Scientist: The target is a tetratricopeptide repeat-containing protein from Bradyrhizobium, possibly just one domain of it, and the site is a helical surface mixing charged and hydrophobic residues.

The target sequence is: MTSTNLKTRDTETVTNIEKDLVAARRDGRFEDALHHLDEIFVFHKHTESALIRARCAVLLAAPELQEAA

The starting nanobody is: QVQLQESGGGLVQAGGSLRLSCAASERLSGFTRFGWFRQAPGREREFLAQILLRRGFTYYAESVKDRTTISRDNAKNTVYLEMNNLNADDTGIYFCAARPISSTELFGGFDYWGQGTQVTVSS

Modelled complex:
Amino acid sequence: MTSTNLKTRDTETVTNIEKDLVAARRDGRFEDALHHLDEIFVFHKHTESALIRARCAVLLAAPELQEAA
Amino acid sequence: QVQLQESGGGLVQAGGSLRLSCAASERLSGFTRFGWFRQAPGREREFLAQILLRRGFTYYAESVKDRTTISRDNAKNTVYLEMNNLNADDTGIYFCAARPISSTELFGGFDYWGQGTQVTVSS
């Protein structure tokens, strides 16, 4: 109902996508990982939270630096 | 090779609703997301809505979010746009767009576009 509740939802959303991305990479589910990266990318563009946007940016940059997956 | 076909456009009364369909020539499981855009004469193409197909997350342009719904039917390989309370500013050509899983543009937009369907709002 408040802006604090919206920021909590955004935090939960990114956390859940990140968990799924990590699991997909660990398990070799590469198409799933591509879905989850795209989910982070789109969420990054739509979130109103600068903190969450910065968190998403780090996640998006890390895959390019860690191409072993 | 992928073809997107919009339908459901036409003449609509102000205060009315539109319901557009975008039929894909391939299964929706081959794409990460679909989007809807529109373009009025003399204006730039405007984002309206997108849907992330794995999770079903939806995102809307702020200007239309209170009256717009994007949805999909995987069995029919179809994505929908519903918009209520139309006004003259909603007149334009409405386009469906899709991003395949295999897109070569990492963290980009949409690769496939429909031909568009005209929506005209009369008062």
């Amino acid at each position: 109902m408040t802006s604090t509740n919206l920021k909590t939802r955004d935090t939960e959303t990114v956390t859940n996508i990140e968990k799924d991305l990590v699991a997909a990479r660990r398990d070799g589910r590469f198409e799933d990982a591509l879905h989850h990266l795209d989910e982070i990318f789109v969420f990054h563009k739509h979130t109103e939270s600068a903190l969450i946007r910065a968190r998403c940016a780090v996640l998006l940059a890390a895959p390019e630096l860690q191409e072993a997956a | 090779q992928v073809q997107l076909q919009e339908s459901g456009g036409g003449l609509v009364q102000a205060g009315g609703s539109l319901r557009l369909s975008c039929a894909a020539s391939e299964r929706l499981s081959g794409f990460t997301r679909f989007g809807w855009f529109r373009q009025a004469p003399g204006r730039e193409r405007e984002f309206l809505a997108q849907i992330l197909l794995r999770r079903g997350f939806t995102y809307y342009a702020e200007s239309v979010k209170d009256r717009t719904t994007i949805s999909r039917d995987n069995a029919k390989n179809t994505v929908y746009l519903e918009m209520n309370n139309l006004n003259a500013d909603d007149t334009g050509i409405y386009f469906c767009a899709a991003r395949p899983i295999s897109s070569t543009e990492l963290f980009g937009g949409f690769d496939y576009w429909g031909q568009g369907t005209q929506v005209t709002v009369s008062s």

Numbering is sequential along each chain, with no antibody scheme. How does the nanobody sit?

Colleague: Its CDR1 meets target His35 and Asp38, CDR2 spreads from Thr13 to Glu39, Val42 and His46, and CDR3 reaches Leu34, Leu37 and Phe41. All structures and binding effects here are computed predictions, not laboratory measurements. Each round modifies the template, meaning the best design so far.

Scientist: Would I regret ordering R54H with G108P?

Colleague: Probably; predicted binding gets worse. In CDR2, His54 still rests against target His35 but lacks arginine's salt bridge to Asp32. In CDR3, Pro108 presses on target Phe41, which glycine only grazed. Binder Phe57 also leaves target Thr13. Neither substitution can be blamed separately.

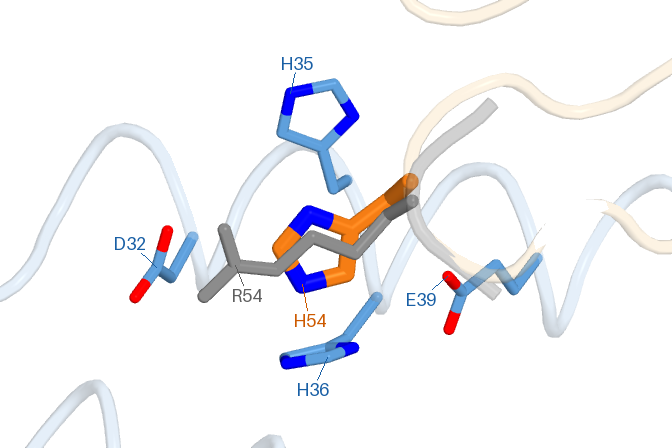
R54H near target Asp32, His35, His36 and Glu39, with the old side chain gray, the new one orange and target residues blue. Throughout, dashed lines are the polar contacts of just the one model drawn; only those that persist from model to model count as bonds in the text.

Scientist: Does R54K undermine what the template does well?

Colleague: No, it keeps pace in the predictions. Lysine stays positive, preserving the bridge to target Asp32 and the His35 contact. It also avoids arginine's closeness to the like-charged target Arg29, without evident benefit. We keep arginine.

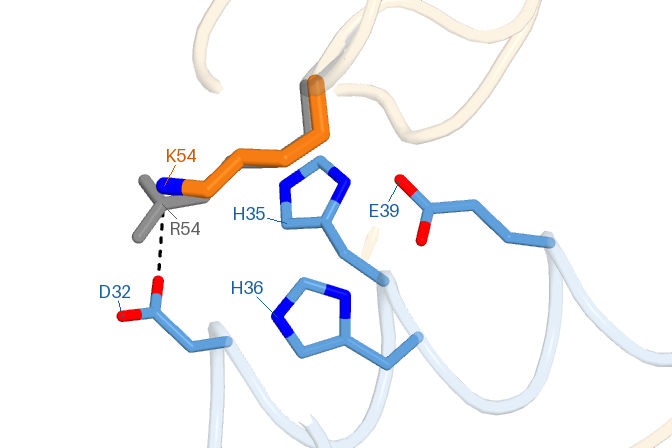
R54K beside target Asp32, His35, His36 and Glu39.

Scientist: Would R55L be a gain or a loss?

Colleague: A predicted gain, making it the new template. Arg55, in CDR2, touched target Ile17 and formed salt bridges with Asp20 and Glu39. Leucine instead lies against Thr13, Glu39 and Phe43. Binder Phe57 gains target Arg9 and Phe43, while binder Arg54 switches its bridge from Asp32 to Glu39. Burying hydrophobic surface seems to outweigh the lost charge pairs.

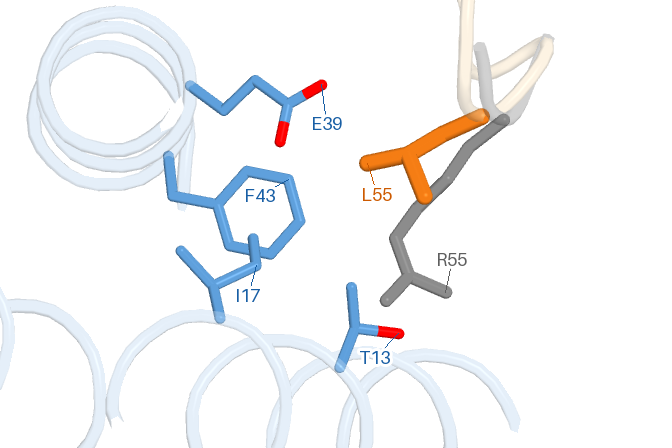
R55L with target Thr13, Ile17, Glu39 and Phe43, the old binder overlaid on the new pose.

Scientist: Is F57V, also in CDR2, something I'd regret?

Colleague: Probably; modelled binding weakens. Phenylalanine spans target Arg9, Thr13 and Phe43, whereas the shorter valine reaches only Phe43. Binder Leu55 loses Thr13 and Phe43 too, suggesting the ring supports its neighbor.

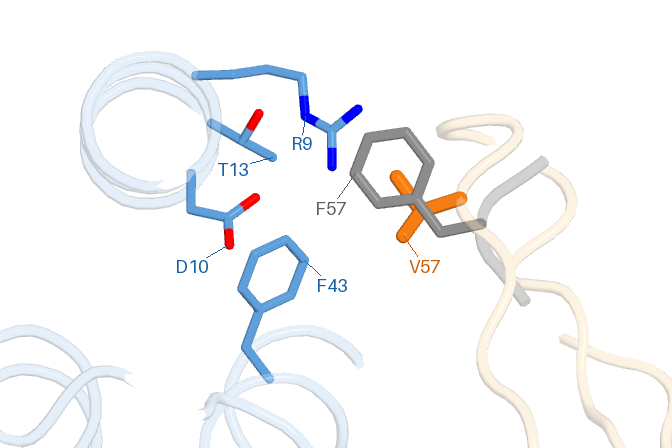
F57V among target Arg9, Asp10, Thr13 and Phe43.

Scientist: Does F57L undermine the template?

Colleague: Yes, it is predicted to. Leucine merely brushes target Thr13, and binder Leu55 again loses Thr13 and Phe43. As with valine, binder Arg54 finds a salt bridge to target Asp20 and a hydrogen bond to His36, which apparently cannot compensate.

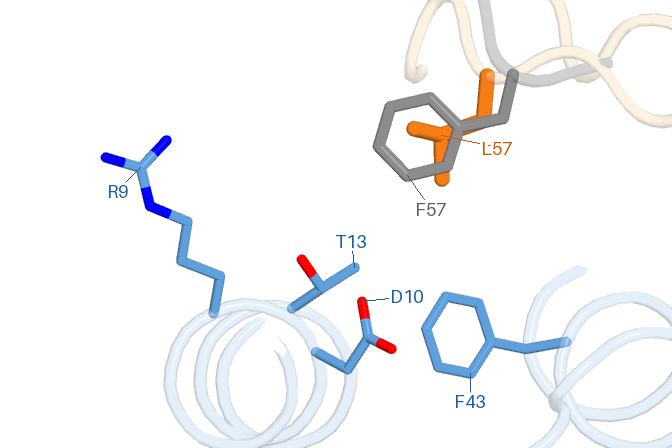
F57L among target Arg9, Asp10, Thr13 and Phe43.

Scientist: Gain or loss for F107Y, in CDR3?

Colleague: Neither, by the predictions. Phenylalanine lies against target Phe41 and Leu60, while the more polar tyrosine only skims Phe41. Those ring contacts may contribute little. The template stays.

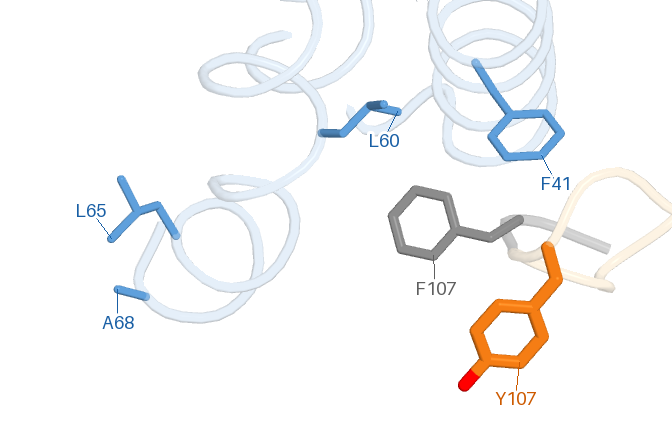
F107Y near target Phe41, Leu60, Leu65 and Ala68.

Scientist: Would I regret L52G?

Colleague: Very likely; predicted binding is far worse. Leu52, in CDR2, sits against target Val42, and with glycine the complex has no reliable modelled arrangement. Removing the side chain may leave a cavity or loosen the loop.

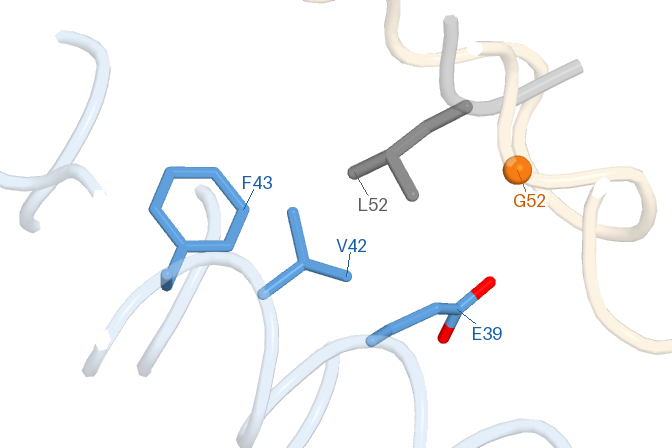
L52G beside target Glu39, Val42 and Phe43.

Scientist: Does F57M undermine the template's hold?

Colleague: Yes, computed binding drops. Methionine keeps target Phe43 but misses Arg9 and Thr13, and binder Leu55 slips off Phe43. A flexible hydrophobic chain seems a poor replacement for a flat ring.

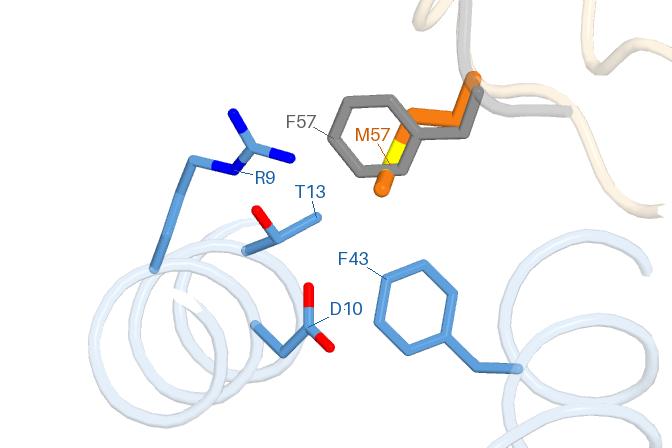
F57M among target Arg9, Asp10, Thr13 and Phe43.

Scientist: Are L52F and I101S together a gain or a loss?

Colleague: A large predicted loss. Phe52 touches target Asp38 and Glu39 as well as Val42. In CDR3, Ser101 makes a backbone hydrogen bond to target His35, which isoleucine only grazed. But binder Gln50 loses its hydrogen bond to target His46, and binder Arg33 leaves Val42. The ring may crowd the interface, though serine could share responsibility.

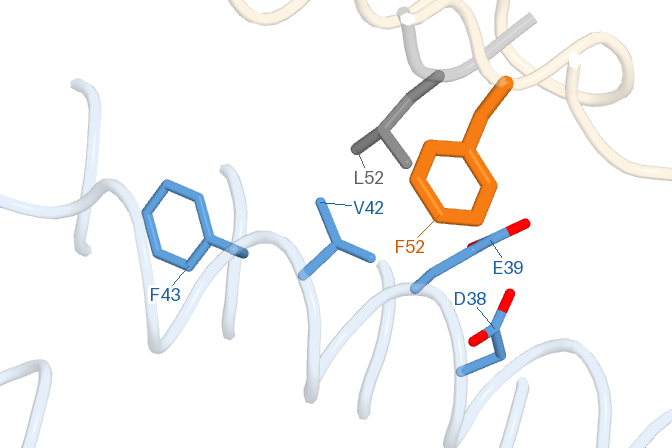
L52F beside target Asp38, Glu39, Val42 and Phe43.

Scientist: Would I regret ordering L52W with L55V?

Colleague: Very likely; expected binding falls sharply. The leucines covered target Val42, Thr13, Glu39 and Phe43, and this pair yields no trustworthy placement. Tryptophan may be too bulky, valine too short, or both.

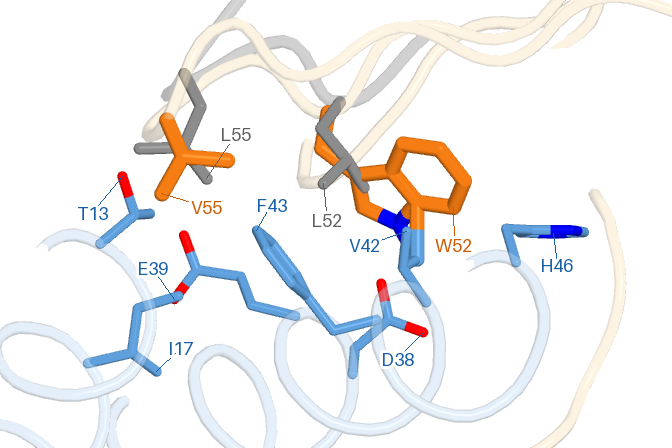
L52W and L55V with target Thr13, Ile17, Asp38, Glu39, Val42, Phe43 and His46.

Scientist: Do R99Y and I101V, both in CDR3, undermine the template?

Colleague: Yes, the prediction is weaker binding. Tyr99 still touches target Asp38 but cannot replace arginine's salt bridge. Val101, like isoleucine, has only glancing contact with target Glu31 and His35. The lost charge pair is the likelier cause, though it isn't isolated.

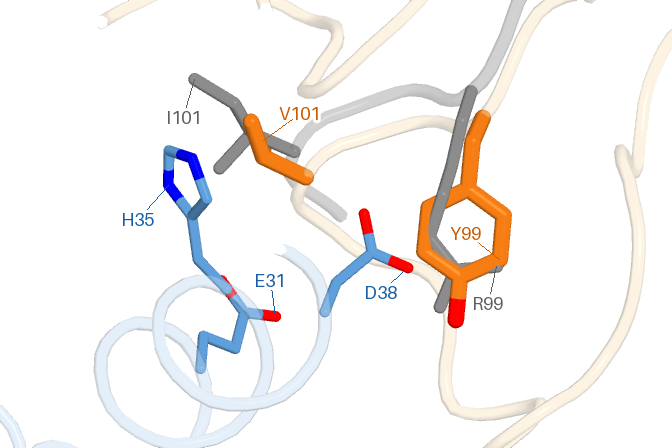
R99Y and I101V near target Glu31, His35 and Asp38.

Scientist: Would L52I be a gain or a loss?

Colleague: Neither, as modelled. Isoleucine keeps target Val42 and adds Glu39, while small gains and losses occur elsewhere. Matching leucine's size and hydrophobicity appears sufficient. Leucine stays.

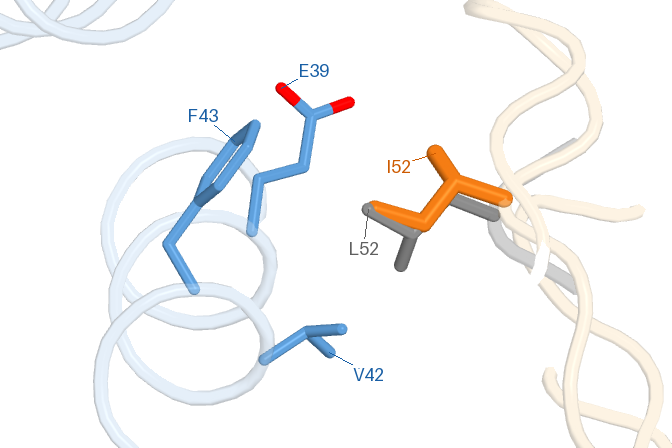
L52I beside target Glu39, Val42 and Phe43.

Scientist: Is F107P one I'd regret?

Colleague: No, it improves predicted binding and joins the template. Proline gives up target Leu60, retains Phe41 and nestles against Leu34 and Leu37. The backbone of binder Gly108 also gains a hydrogen bond to target Asp38. Proline's compact, constrained ring may hold CDR3 in a shape that suits this helix.

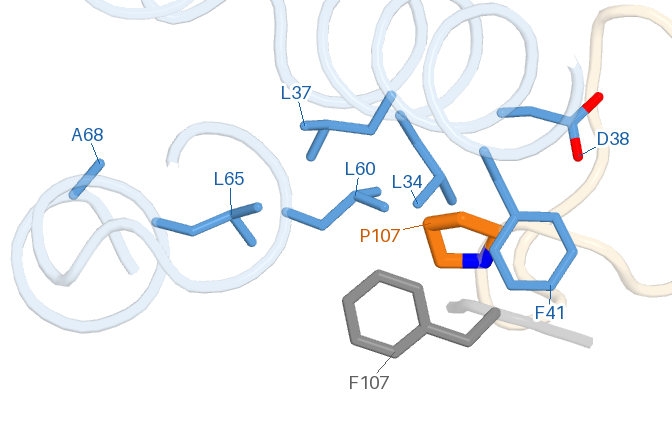
F107P with target Leu34, Leu37, Asp38, Phe41, Leu60, Leu65 and Ala68.

Scientist: Does F57Y undermine the template?

Colleague: No, predicted binding keeps pace. Tyrosine preserves the ring's contacts with target Arg9, Thr13 and Phe43 and adds a hydrogen bond to Thr13. That bond may only repay the cost of taking the hydroxyl out of water. The template is unchanged.

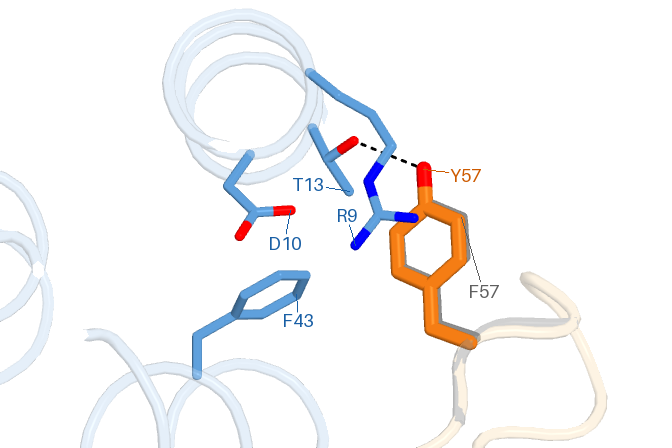
F57Y among target Arg9, Asp10, Thr13 and Phe43.

Scientist: Is F57N a gain or a loss?

Colleague: A computed loss. Asparagine, small and polar, makes only faint contact with target Asp10 and Phe43, leaving Arg9 and Thr13 without the ring's cover.

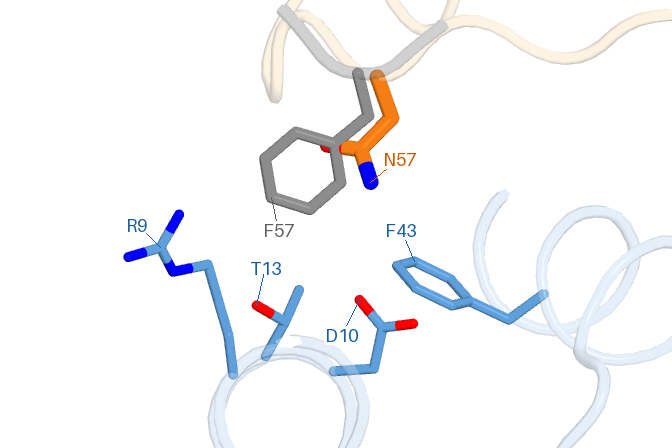
F57N among target Arg9, Asp10, Thr13 and Phe43.

Scientist: Would I regret F57E?

Colleague: Very likely; predicted binding is much worse. Glutamate forms a salt bridge with target Arg9 but abandons Thr13 and Phe43, as does binder Leu55. A charge pair here seems worth much less than the aromatic packing it displaces.

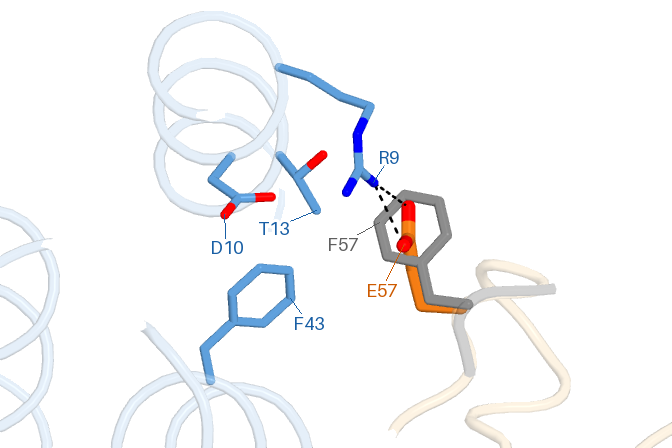
F57E among target Arg9, Asp10, Thr13 and Phe43.

Scientist: Does L52E undermine the template?

Colleague: Yes, severely, in the predictions. Glutamate loses target Val42 and puts a negative charge next to target Glu39. Binder Leu55 also leaves Thr13 and Phe43, and binder Phe57 leaves Arg9. Repulsion plausibly disturbs the whole loop.

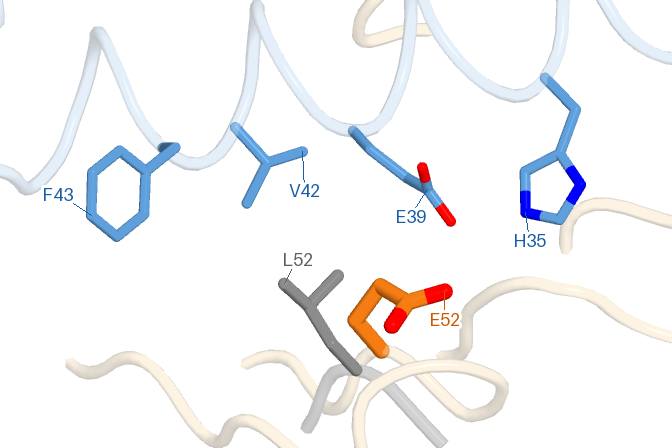
L52E beside target His35, Glu39, Val42 and Phe43.

Scientist: Would F34M with F57Y be a gain or a loss?

Colleague: A predicted gain, and both enter the template. Tyr57 again keeps the ring contacts and hydrogen-bonds to target Thr13. Binder position 34, in CDR1, has no stable target contact as either residue. Its neighbors shift, though: binder Thr32 gains a hydrogen bond to target His35, and both Thr32 and Arg33 settle against target Asp38, with Arg33 leaving Val42. Since F57Y alone was neutral, methionine may help by reshaping CDR1, either independently or together with tyrosine.

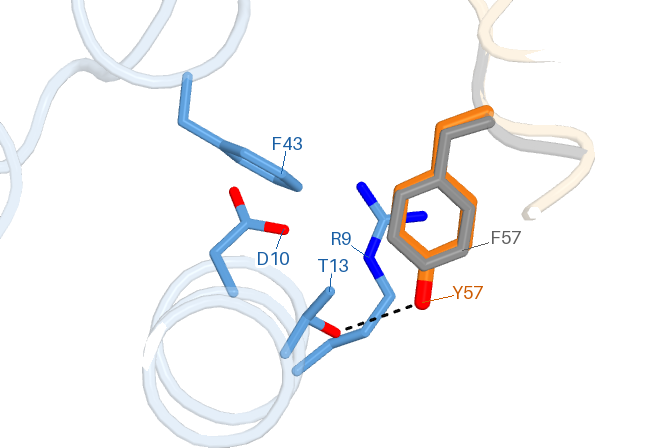
F57Y with target Arg9, Asp10, Thr13 and Phe43.

Scientist: Would I regret ordering Y57S?

Colleague: Very likely; modelled binding deteriorates sharply. Serine retains a hydroxyl but makes no lasting target contact, forfeiting Arg9, Thr13 and Phe43. Binder Thr32 also loses its hydrogen bond to target His35. The hydroxyl apparently offers little without the ring.

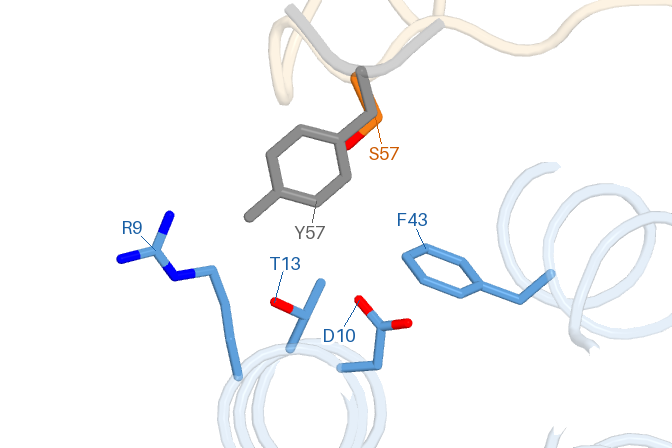
Y57S among target Arg9, Asp10, Thr13 and Phe43.

Scientist: Which design comes out best overall?

Colleague: The one carrying F34M, R55L, F57Y and F107P. It is predicted to bind far better than the starting nanobody, with a confidently modelled interface.

Its sequence is: QVQLQESGGGLVQAGGSLRLSCAASERLSGFTRMGWFRQAPGREREFLAQILLRLGYTYYAESVKDRTTISRDNAKNTVYLEMNNLNADDTGIYFCAARPISSTELPGGFDYWGQGTQVTVSS

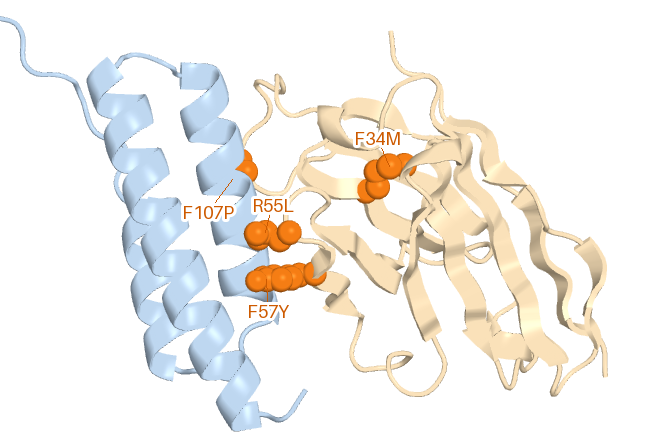
The final complex, with the target pale blue, the binder pale orange and side chains that differ from the start as orange spheres.

Scientist: So what does this target want from a binder?

Colleague: The predictions favor a closely fitted, largely hydrophobic CDR2. That means leucine or isoleucine at binder position 52 against target Val42, leucine at 55 against Thr13 and Phe43, and phenylalanine or tyrosine at 57 across Arg9, Thr13 and Phe43. In CDR3 they favor proline at 107 against target Leu34 and Leu37, followed by Gly108, whose backbone bonds to Asp38. Methionine at binder position 34 is favored alongside Tyr57.

The best model also pairs binder Arg33 and Arg99 with target Asp38, Arg54 with Glu39, and Gln50 with His46, although the importance of each is less certain.

The predictions disfavor every non-aromatic residue tried at 57, and glycine or glutamate at 52. Bulky rings at 52 and removing the charge at 54 or 99 also look risky, but were only tried in pairs. Above all, they discourage trading well-fitted hydrophobic contacts for a new salt bridge.